# Shaping a nanobody against a BrnT family toxin

How can a binder grip a surface that mixes oily side chains, charged groups and exposed backbone? The nonpolar parts need close-fitting cover, while polar groups taken out of water need new partners. This site on a bacterial BrnT family toxin poses both problems across its strands, loops and helices. All structures and changes in binding described here are computed predictions, not measurements.

Target: MHFTWDERKNALNKAKHGIRFETALLAFDDPLHLSRLERVVGGEERWQTLGSAGGVVLILVAHTYRDHAGQESVRIISARKATAHERKLYEQG

Starting nanobody: QVQLQESGGGLVQAGGSLRLSCTTSGFTSSNQHVSWFRQAPGEEREFVGAIRRGGGSTDYADSVKGRFTISRDNAKNTFYLQMNSLKTEDTAVYYCAKNEWGVASYRVSDIDYWGQGTQVTVSS

The predicted pose of the binder on its target:
Amino acid sequence: MHFTWDERKNALNKAKHGIRFETALLAFDDPLHLSRLERVVGGEERWQTLGSAGGVVLILVAHTYRDHAGQESVRIISARKATAHERKLYEQG
Amino acid sequence: QVQLQESGGGLVQAGGSLRLSCTTSGFTSSNQHVSWFRQAPGEEREFVGAIRRGGGSTDYADSVKGRFTISRDNAKNTFYLQMNSLKTEDTAVYYCAKNEWGVASYRVSDIDYWGQGTQVTVSS
């Protein structure tokens, strides 16, 4: 799986939410992460992934997904700490 | 896209066995909980059983407990319903189902994605 992002958005996300996208991608290594399809825009799937970054903080990652000839790619759009409701969802599991 | 597809239904004699399959597609489907429901003629859909993410923990309706087993093959994004000691009252359309986040779900109202269903007919 290949991860990309806009470096300007990474800096803004750190300033706004205290989370770098390098940290956000760790949510995808959480074996218990949850993902939902939010919408499809212009043939591009937009997802939300709820996962623990390094076992320390539960985060919600907004991202795209594309599978082109078996090449999976994800573009990270934003990341923030999970809400109490999202934590309850993750724990119900 | 999120898609669920059941297969393996058919006609079987009482006391027999069938294995249903549910193939899932979409991003991270290997981490998804899948629930099985069924609908007998003239009745509402009812919960059959579910398998939880992470550990494969399972729950079953009392009417099928001890006879039905849910399992999964993460390599194939496939979930199975093994049905043993089938009874005529097990005759129904069987559905695999999930909510949008893929967490455990025991109620029809919590389901966001349904398969098309597969018919199971148990003859005496």
């Amino acid at each position: 799986m290949h991860f990309t992002w806009d470096e300007r958005k990474n800096a803004l996300n750190k300033a706004k939410h205290g989370i770098r996208f390098e940290t956000a991608l760790l949510a995808f290594d959480d074996p218990l992460h949850l993902s939902r399809l939010e919408r499809v825009v212009g043939g591009e799937e937009r997802w939300q992934t709820l996962g623990s970054a390094g076992g320390v903080v539960l985060i919600l990652v907004a991202h795209t997904y594309r599978d082109h000839a078996g090449q999976e790619s994800v573009r990270i759009i934003s990341a923030r700490k999970a809400t109490a409701h999202e934590r309850k969802l993750y724990e119900q599991g | 896209q999120v898609q669920l597809q059941e297969s393996g239904g058919g006609l079987v004699q009482a006391g027999g066995s069938l294995r249903l399959s549910c193939t899932t597609s979409g991003f991270t489907s290997s981490n998804q909980h899948v629930s099985w429901f069924r609908q007998a003629p003239g009745e509402e859909r009812e919960f059959v059983g579910a398998i939880r993410r992470g550990g494969g923990s399972t729950d079953y309706a009392d009417s099928v407990k001890g006879r039905f087993t849910i399992s999964r093959d993460n390599a194939k994004n496939t979930f199975y319903l093994q049905m043993n000691s089938l009874k005529t009252e097990d005759t129904a359309v069987y559905y695999c189902a999930k909510n949008e986040w893929g967490v455990a779900s025991y109620r029809v109202s919590d389901i966001d994605y349904w398969g098309q269903g597969t018919q199971v007919t148990v003859s005496s």

Each chain is numbered sequentially, not by an antibody scheme. Every variant edits the running best nanobody, initially the starting design, whose three binding loops are CDR1, CDR2 and CDR3.

## R52Y + G102V

Binder Arg52 in CDR2 grazes target Gln92 and Gly93, while Gly102 in CDR3 has no consistent contact. What do tyrosine and valine do in their places?

The modelled interface deteriorates, and neither edit is kept. The variant cannot be placed reliably on the target, so contacts offer no explanation.

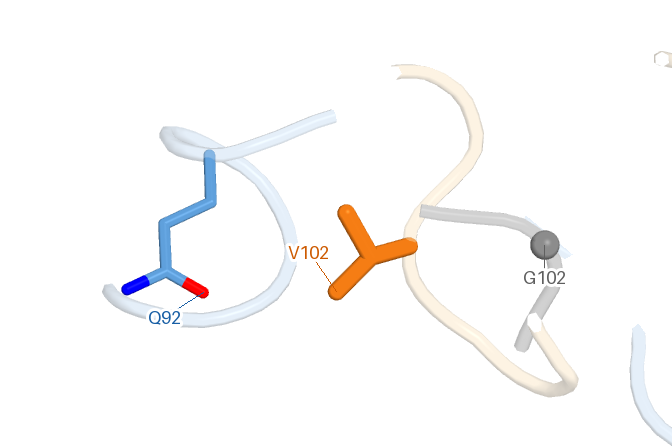
G102V is shown near target Gln92, with the old side chain gray, the new one orange and target residues blue. Only one of the repeated predictions is pictured each time, with dashes for its possible hydrogen bonds; a bond that most other predictions lack is treated as absent in the text.

## R53A + W101F

Binder Arg53 in CDR2 hydrogen-bonds to the backbone of target Leu32, Tyr90 and Gly93. Trp101 in CDR3 rests against target Leu34, Ser35, Arg36, Gln48, Leu50 and Leu89. How do smaller side chains fare?

The variant is predicted to bind more weakly. Its geometry is uncertain, but alanine lacks arginine's side-chain hydrogen-bond donors and phenylalanine covers less surface than tryptophan. Either could matter.

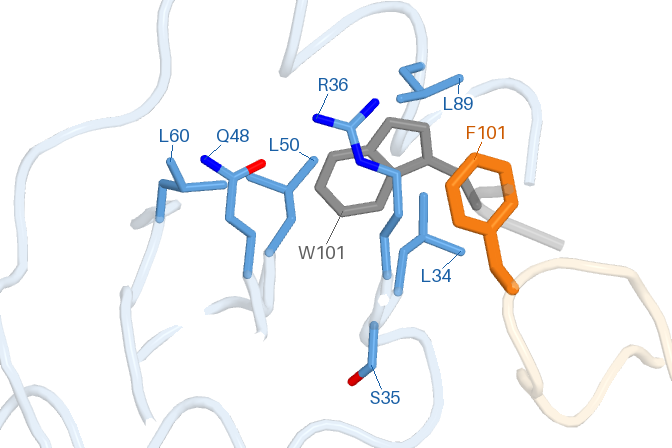
W101F is shown with target Leu34, Arg36, Gln48 and Leu89.

## W101V + Y113W

Valine replaces binder Trp101 on that same patch, and tryptophan replaces CDR3's Tyr113, which brushes target Leu37. What follows from redistributing the bulk?

The pair is predicted to be harmful, and the starting design stays. No dependable structure emerges. Valine probably leaves much of the patch bare, though the two effects cannot be separated.

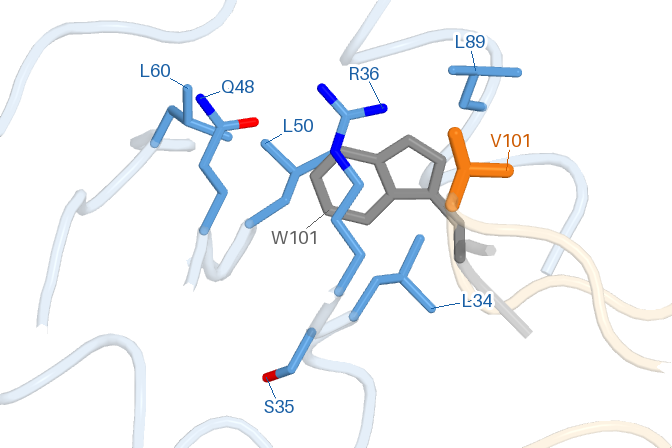
W101V is shown with target Leu34, Arg36, Leu50 and Leu89.

## G54R

Binder Gly54 in CDR2 makes only glancing contact with target Leu32. What does a long, positively charged side chain do here?

The modelled interface improves greatly, and this variant becomes the running best. Arg54 lies against target Leu32, Glu91 and Gly93, hydrogen-bonds to the backbone of Tyr90, Glu91 and Gln92, and forms a salt bridge with Glu91. Binder Arg53 adds hydrogen bonds to target Gln92 and Gly93, and binder Asn31 meets target His33. Arginine's reach and multiple donors likely suit the exposed oxygens at the target's C-terminal end.

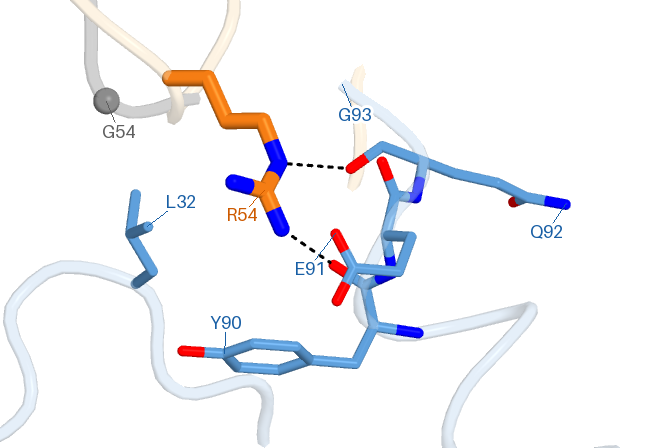
G54R is shown with target Leu32 and Tyr90 through Gly93.

## R54Y

Binder Arg54 now engages target Leu32 and Tyr90 through Gly93. How does tyrosine, also large and able to hydrogen-bond, compare?

It is predicted to be very damaging, with no clear binding arrangement. A single hydroxyl on a rigid ring probably cannot replace arginine's charged cluster of donors.

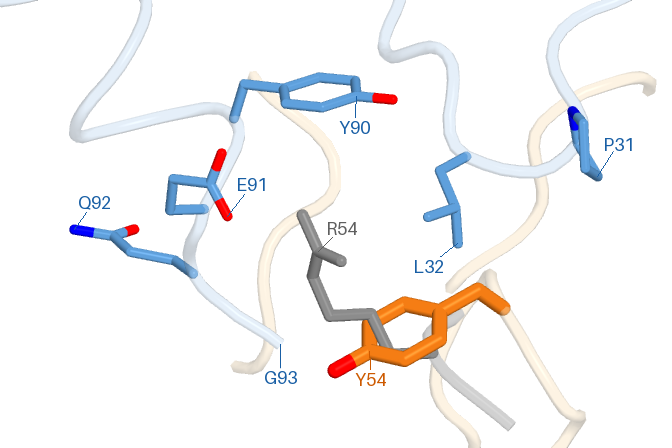
R54Y, overlaid on the earlier design's pose, is shown with target Leu32, Tyr90 and Glu91.

## S29G

Binder Ser29 in CDR1 only skims target Met1 and His33. What happens without its side chain?

The modelled interface deteriorates sharply, and the variant's placement is uncertain. Such light contacts do not explain the loss, although glycine may make the loop too flexible.

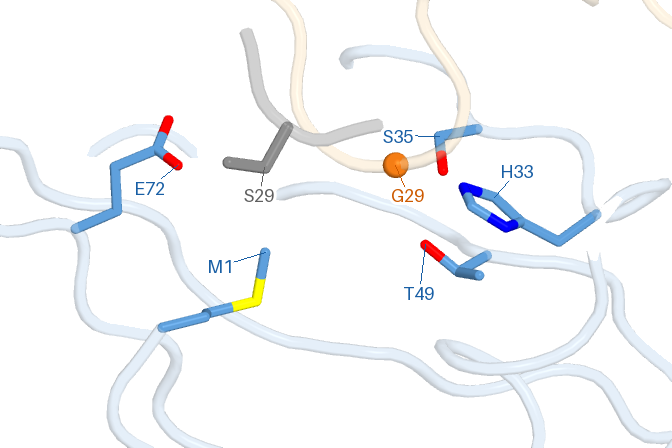
S29G, overlaid on the earlier design's pose, is shown with target Met1, His33 and Ser35.

## R52Y

In the running best, binder Arg52 just reaches target Gly93. What does tyrosine do here as a lone edit?

The variant is predicted to bind much more weakly. Tyr52 settles against Gly93, but binder Arg54 loses its salt bridge to target Glu91 and its hydrogen bond to the Gln92 backbone. The ring may disturb how CDR2 sits.

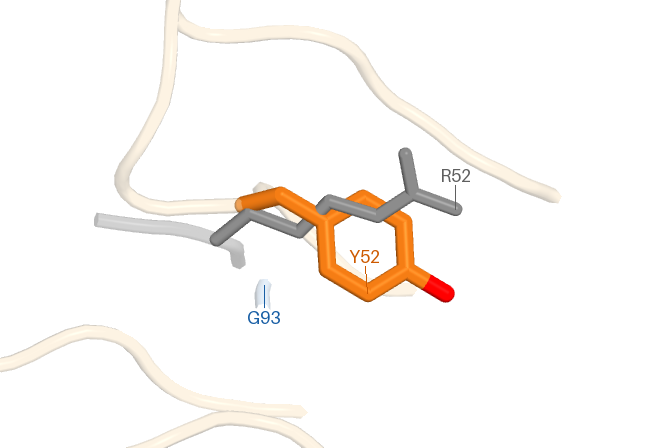
R52Y is shown with target Gly93.

## E100Y

Binder Glu100 in CDR3 lies against target Arg36 and forms a salt bridge with it. Aromatic rings can also pair with arginine, so how does tyrosine fare?

The edit is predicted to be very harmful. With no trustworthy structure to inspect, the lost negative charge and the added bulk are both plausible causes.

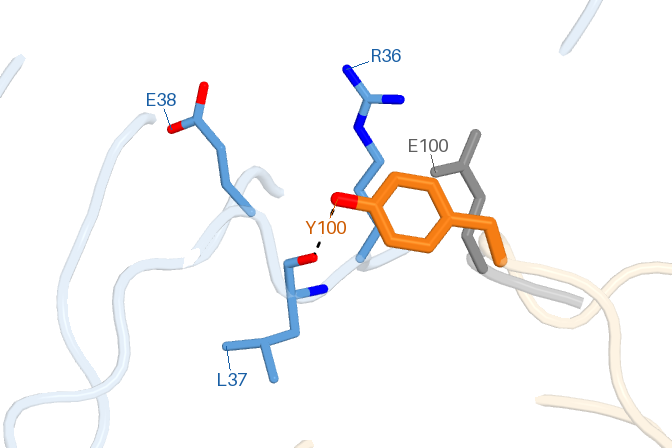
E100Y is shown with target Arg36, Leu37 and Glu38.

## F27L + E100D

Binder Phe27 in CDR1 nestles among target Met1, Phe28, Ser35, Trp47, His63 and Tyr65, while binder Glu100 pairs with target Arg36. What if both shrink, one staying nonpolar and the other acidic?

The modelled interface deteriorates. Asp100 keeps the salt bridge and binder Trp101 picks up target Gln48 and Leu50, but Leu27 reaches only target Trp47 and Tyr65. An underfilled pocket may contribute, though neither edit is tested alone.

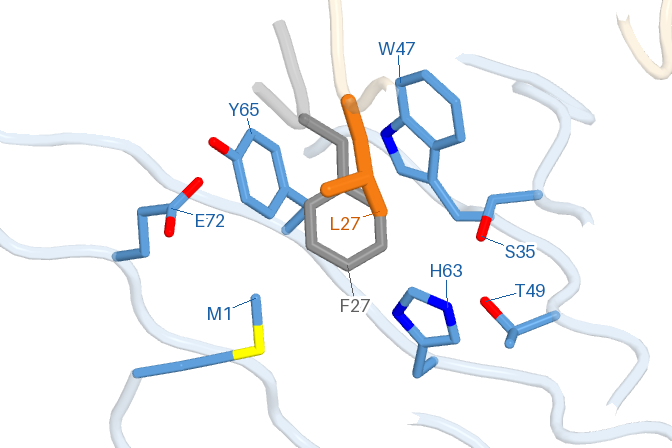
F27L is shown with target Met1, Trp47, His63 and Tyr65.

## G26L + W101V

The backbone of binder Gly26 in CDR1 hydrogen-bonds to target Tyr65, and binder Trp101 covers target Leu34, Ser35, Arg36 and Leu89. What do two branched, nonpolar replacements bring?

Much weaker binding is predicted, and the complex has no reliable geometry. Leucine might strain the CDR1 backbone, and valine may be too short to span tryptophan's patch.

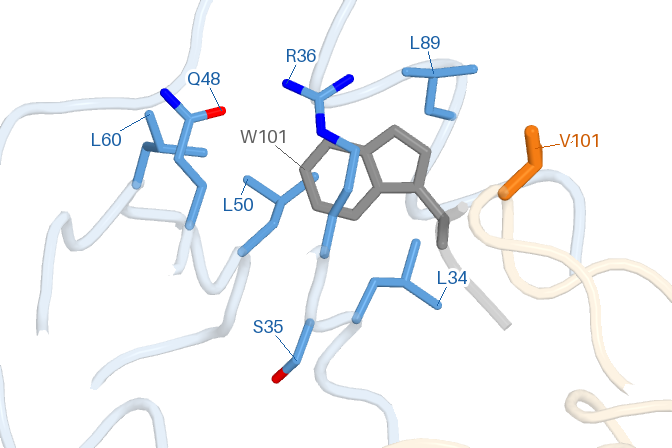
W101V is shown with target Leu34, Ser35, Arg36 and Leu89.

## F27N

Binder Phe27 occupies the pocket that includes target Phe28, Trp47 and Tyr65. How does a small amide fare there?

Asparagine is predicted to be damaging. It touches only target Trp47, and binder Arg54 loses its hydrogen bond to the target's Gln92 backbone. A short polar side chain seems a poor match for these aromatic walls.

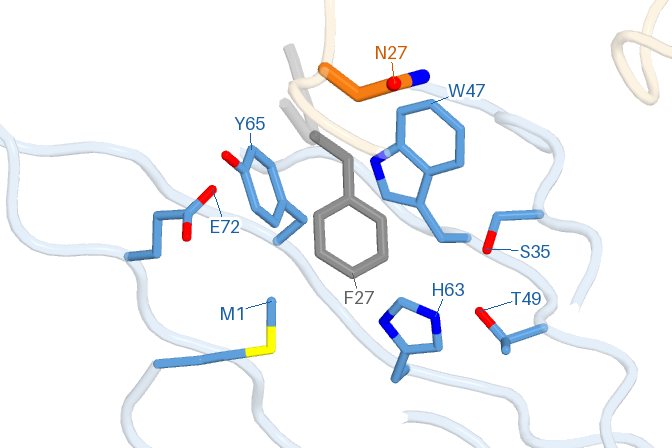
F27N is shown with target Met1, Trp47, His63 and Tyr65.

## F27A + R53G

Binder Phe27 fills that pocket, while binder Arg53 hydrogen-bonds to the backbone of target Leu32, Tyr90 and Gln92. What comes of trimming both?

The modelled interface deteriorates severely, leaving no well-defined arrangement. Lost packing, lost hydrogen bonds and a looser CDR2 could all contribute.

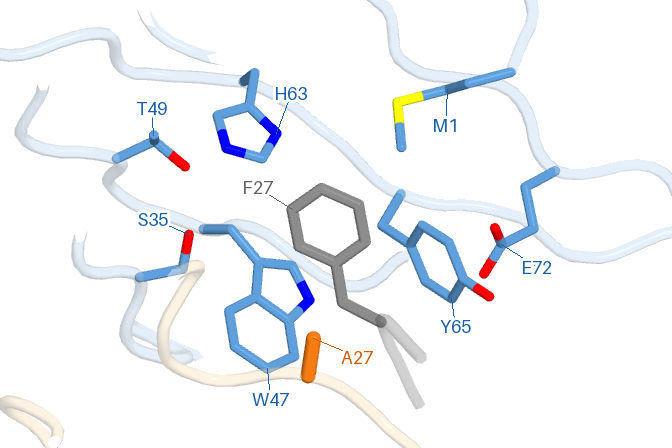
F27A, overlaid on the earlier design's pose, is shown with target Trp47, His63 and Tyr65.

## R54L

Besides its polar contacts, binder Arg54 leans on target Leu32, Glu91 and Gly93. How does a purely nonpolar side chain compare?

Leucine is predicted to be very harmful, and its contacts cannot be assigned. Taken with tyrosine's result, this suggests that the position needs arginine's length and polar tip, beyond mere bulk.

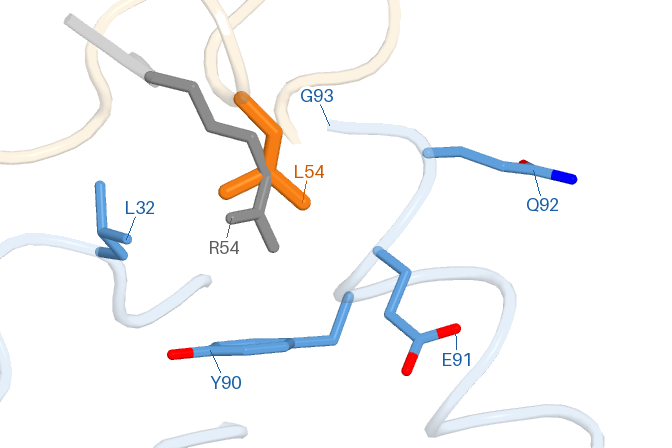
R54L is shown with target Leu32 and Tyr90 through Gly93.

## V34M

Binder Val34 in CDR1 has no lasting contact with the target. Does methionine make a difference?

The edit is predicted to be advantageous and joins G54R in the running best. Met34 makes no steady contact either, but binder Ser29 now rests on target His33, and binder Val103 on target Leu89. Meanwhile binder Asn31 leaves target His33, and binder Arg54 loses its salt bridge, which therefore appears dispensable. Methionine may shift the loops by repacking the nanobody's interior, though the contacts do not establish this.

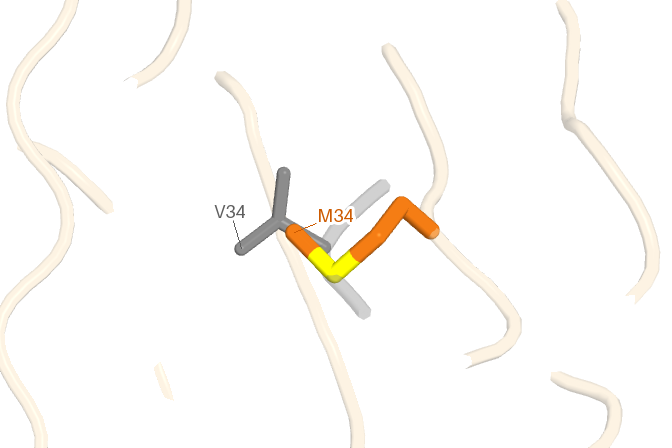
V34M is shown with no target residue near enough to draw.

## F27M + H33A

Binder Phe27 still contacts target Met1, Phe28, Ser35, Trp47, His63 and Tyr65. The binder's own His33, in CDR1, has no regular target partner. What do methionine and alanine do?

This variant is predicted to bind more tightly and becomes the running best. Met27 keeps all of phenylalanine's partners, probably because it is long and flexible, and Ala33 grazes target Gly93.

Binder Ala104 gains a backbone-to-backbone hydrogen bond with Gly93, binder Arg53 packs against that same residue, and binder Asn31 now bonds to target Pro31 through its own backbone. Binder Arg54 gives up target Gln92 and Gly93. Alanine may make room for the target's tail, but neither edit can be credited alone.

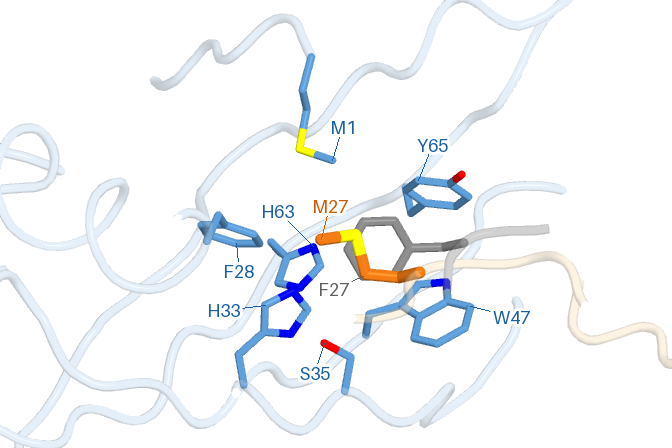
F27M is shown with target Met1, Phe28, Trp47, His63 and Tyr65.

## W101Y

Binder Trp101 now spans target Leu34, Ser35, Arg36, Gln48 and Leu89. How does another aromatic residue with a polar group fare?

Tyrosine is predicted to be highly damaging. It retains only target Arg36 and Leu89, and binder Glu100 loses its salt bridge to Arg36. Tryptophan's larger double ring likely both covers the patch and supports the neighbouring charge pair.

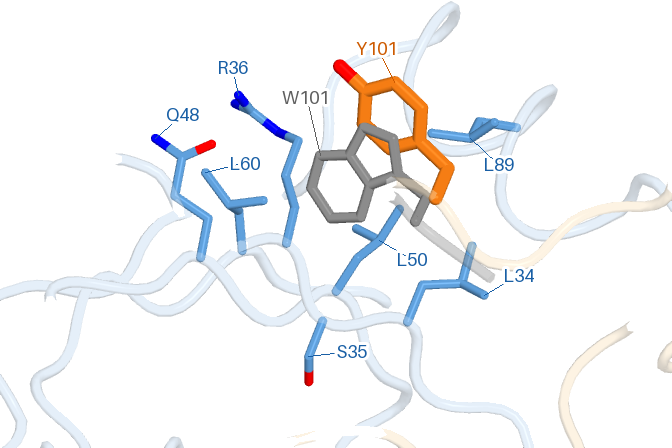
W101Y is shown with target Leu34, Arg36, Gln48 and Leu89.

## R53M + E100Q

Binder Arg53 hydrogen-bonds to the backbone of target Leu32, Tyr90 and Gln92, and binder Glu100 pairs with target Arg36. What happens with neutral side chains of broadly similar shape?

The modelled interface deteriorates greatly, so the running best stands. Met53 touches target Leu34 and Gly93 but makes none of those bonds, and Gln100 trades the salt bridge for a hydrogen bond. Binder Arg54 regains target Gly93, while binder Met27, Asn31 and Arg52 lose contact with target Ser35, Pro31 and Gly93, respectively. Shape alone seems insufficient at one or both positions.

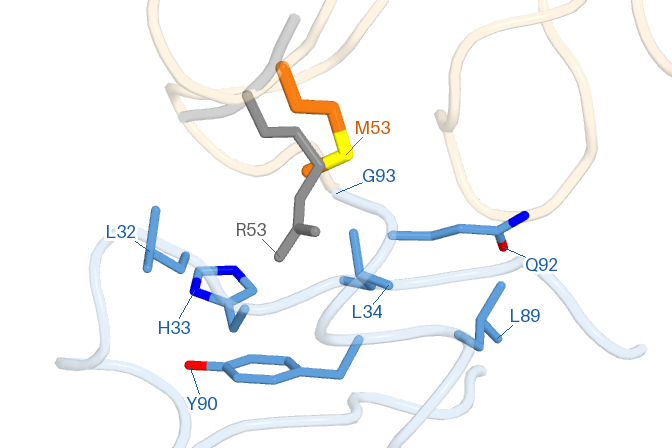
R53M is shown with target Leu32, Leu34, Tyr90, Gln92 and Gly93.

## G54R + V34M + F27M + H33A

The best design overall carries these four edits and is predicted to bind much more tightly than the start, with a confidently modelled interface.

Final nanobody: QVQLQESGGGLVQAGGSLRLSCTTSGMTSSNQAMSWFRQAPGEEREFVGAIRRRGGSTDYADSVKGRFTISRDNAKNTFYLQMNSLKTEDTAVYYCAKNEWGVASYRVSDIDYWGQGTQVTVSS

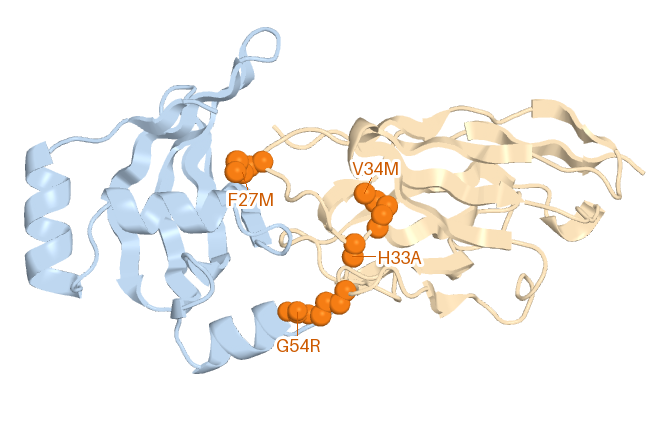
The whole final complex is shown with the target pale blue, the binder pale orange and side chains that differ from the start as orange spheres.

## What this target wants from a binder

The predictions favor three areas of contact. In CDR2, they favor arginines at positions 53 and 54, which donate hydrogen bonds to the target backbone around Tyr90 and rest against target Leu32. In CDR3, they favor the broad ring of Trp101 over target Leu34, Arg36 and Leu89, beside an acidic Glu100 that pairs with Arg36. In CDR1, they favor a sizeable nonpolar residue at position 27, methionine or phenylalanine, filling the pocket around target Trp47 and Tyr65.

Behind these contacts, the predictions favor binder Met34, and Ala33 in combination with Met27. They argue against asparagine at binder position 27, tyrosine or leucine at 54, tyrosine at 100, and smaller side chains at 101. Light contact does not make a binder position free to change, since glycine at 29 and tyrosine at 52 are both predicted to weaken binding greatly.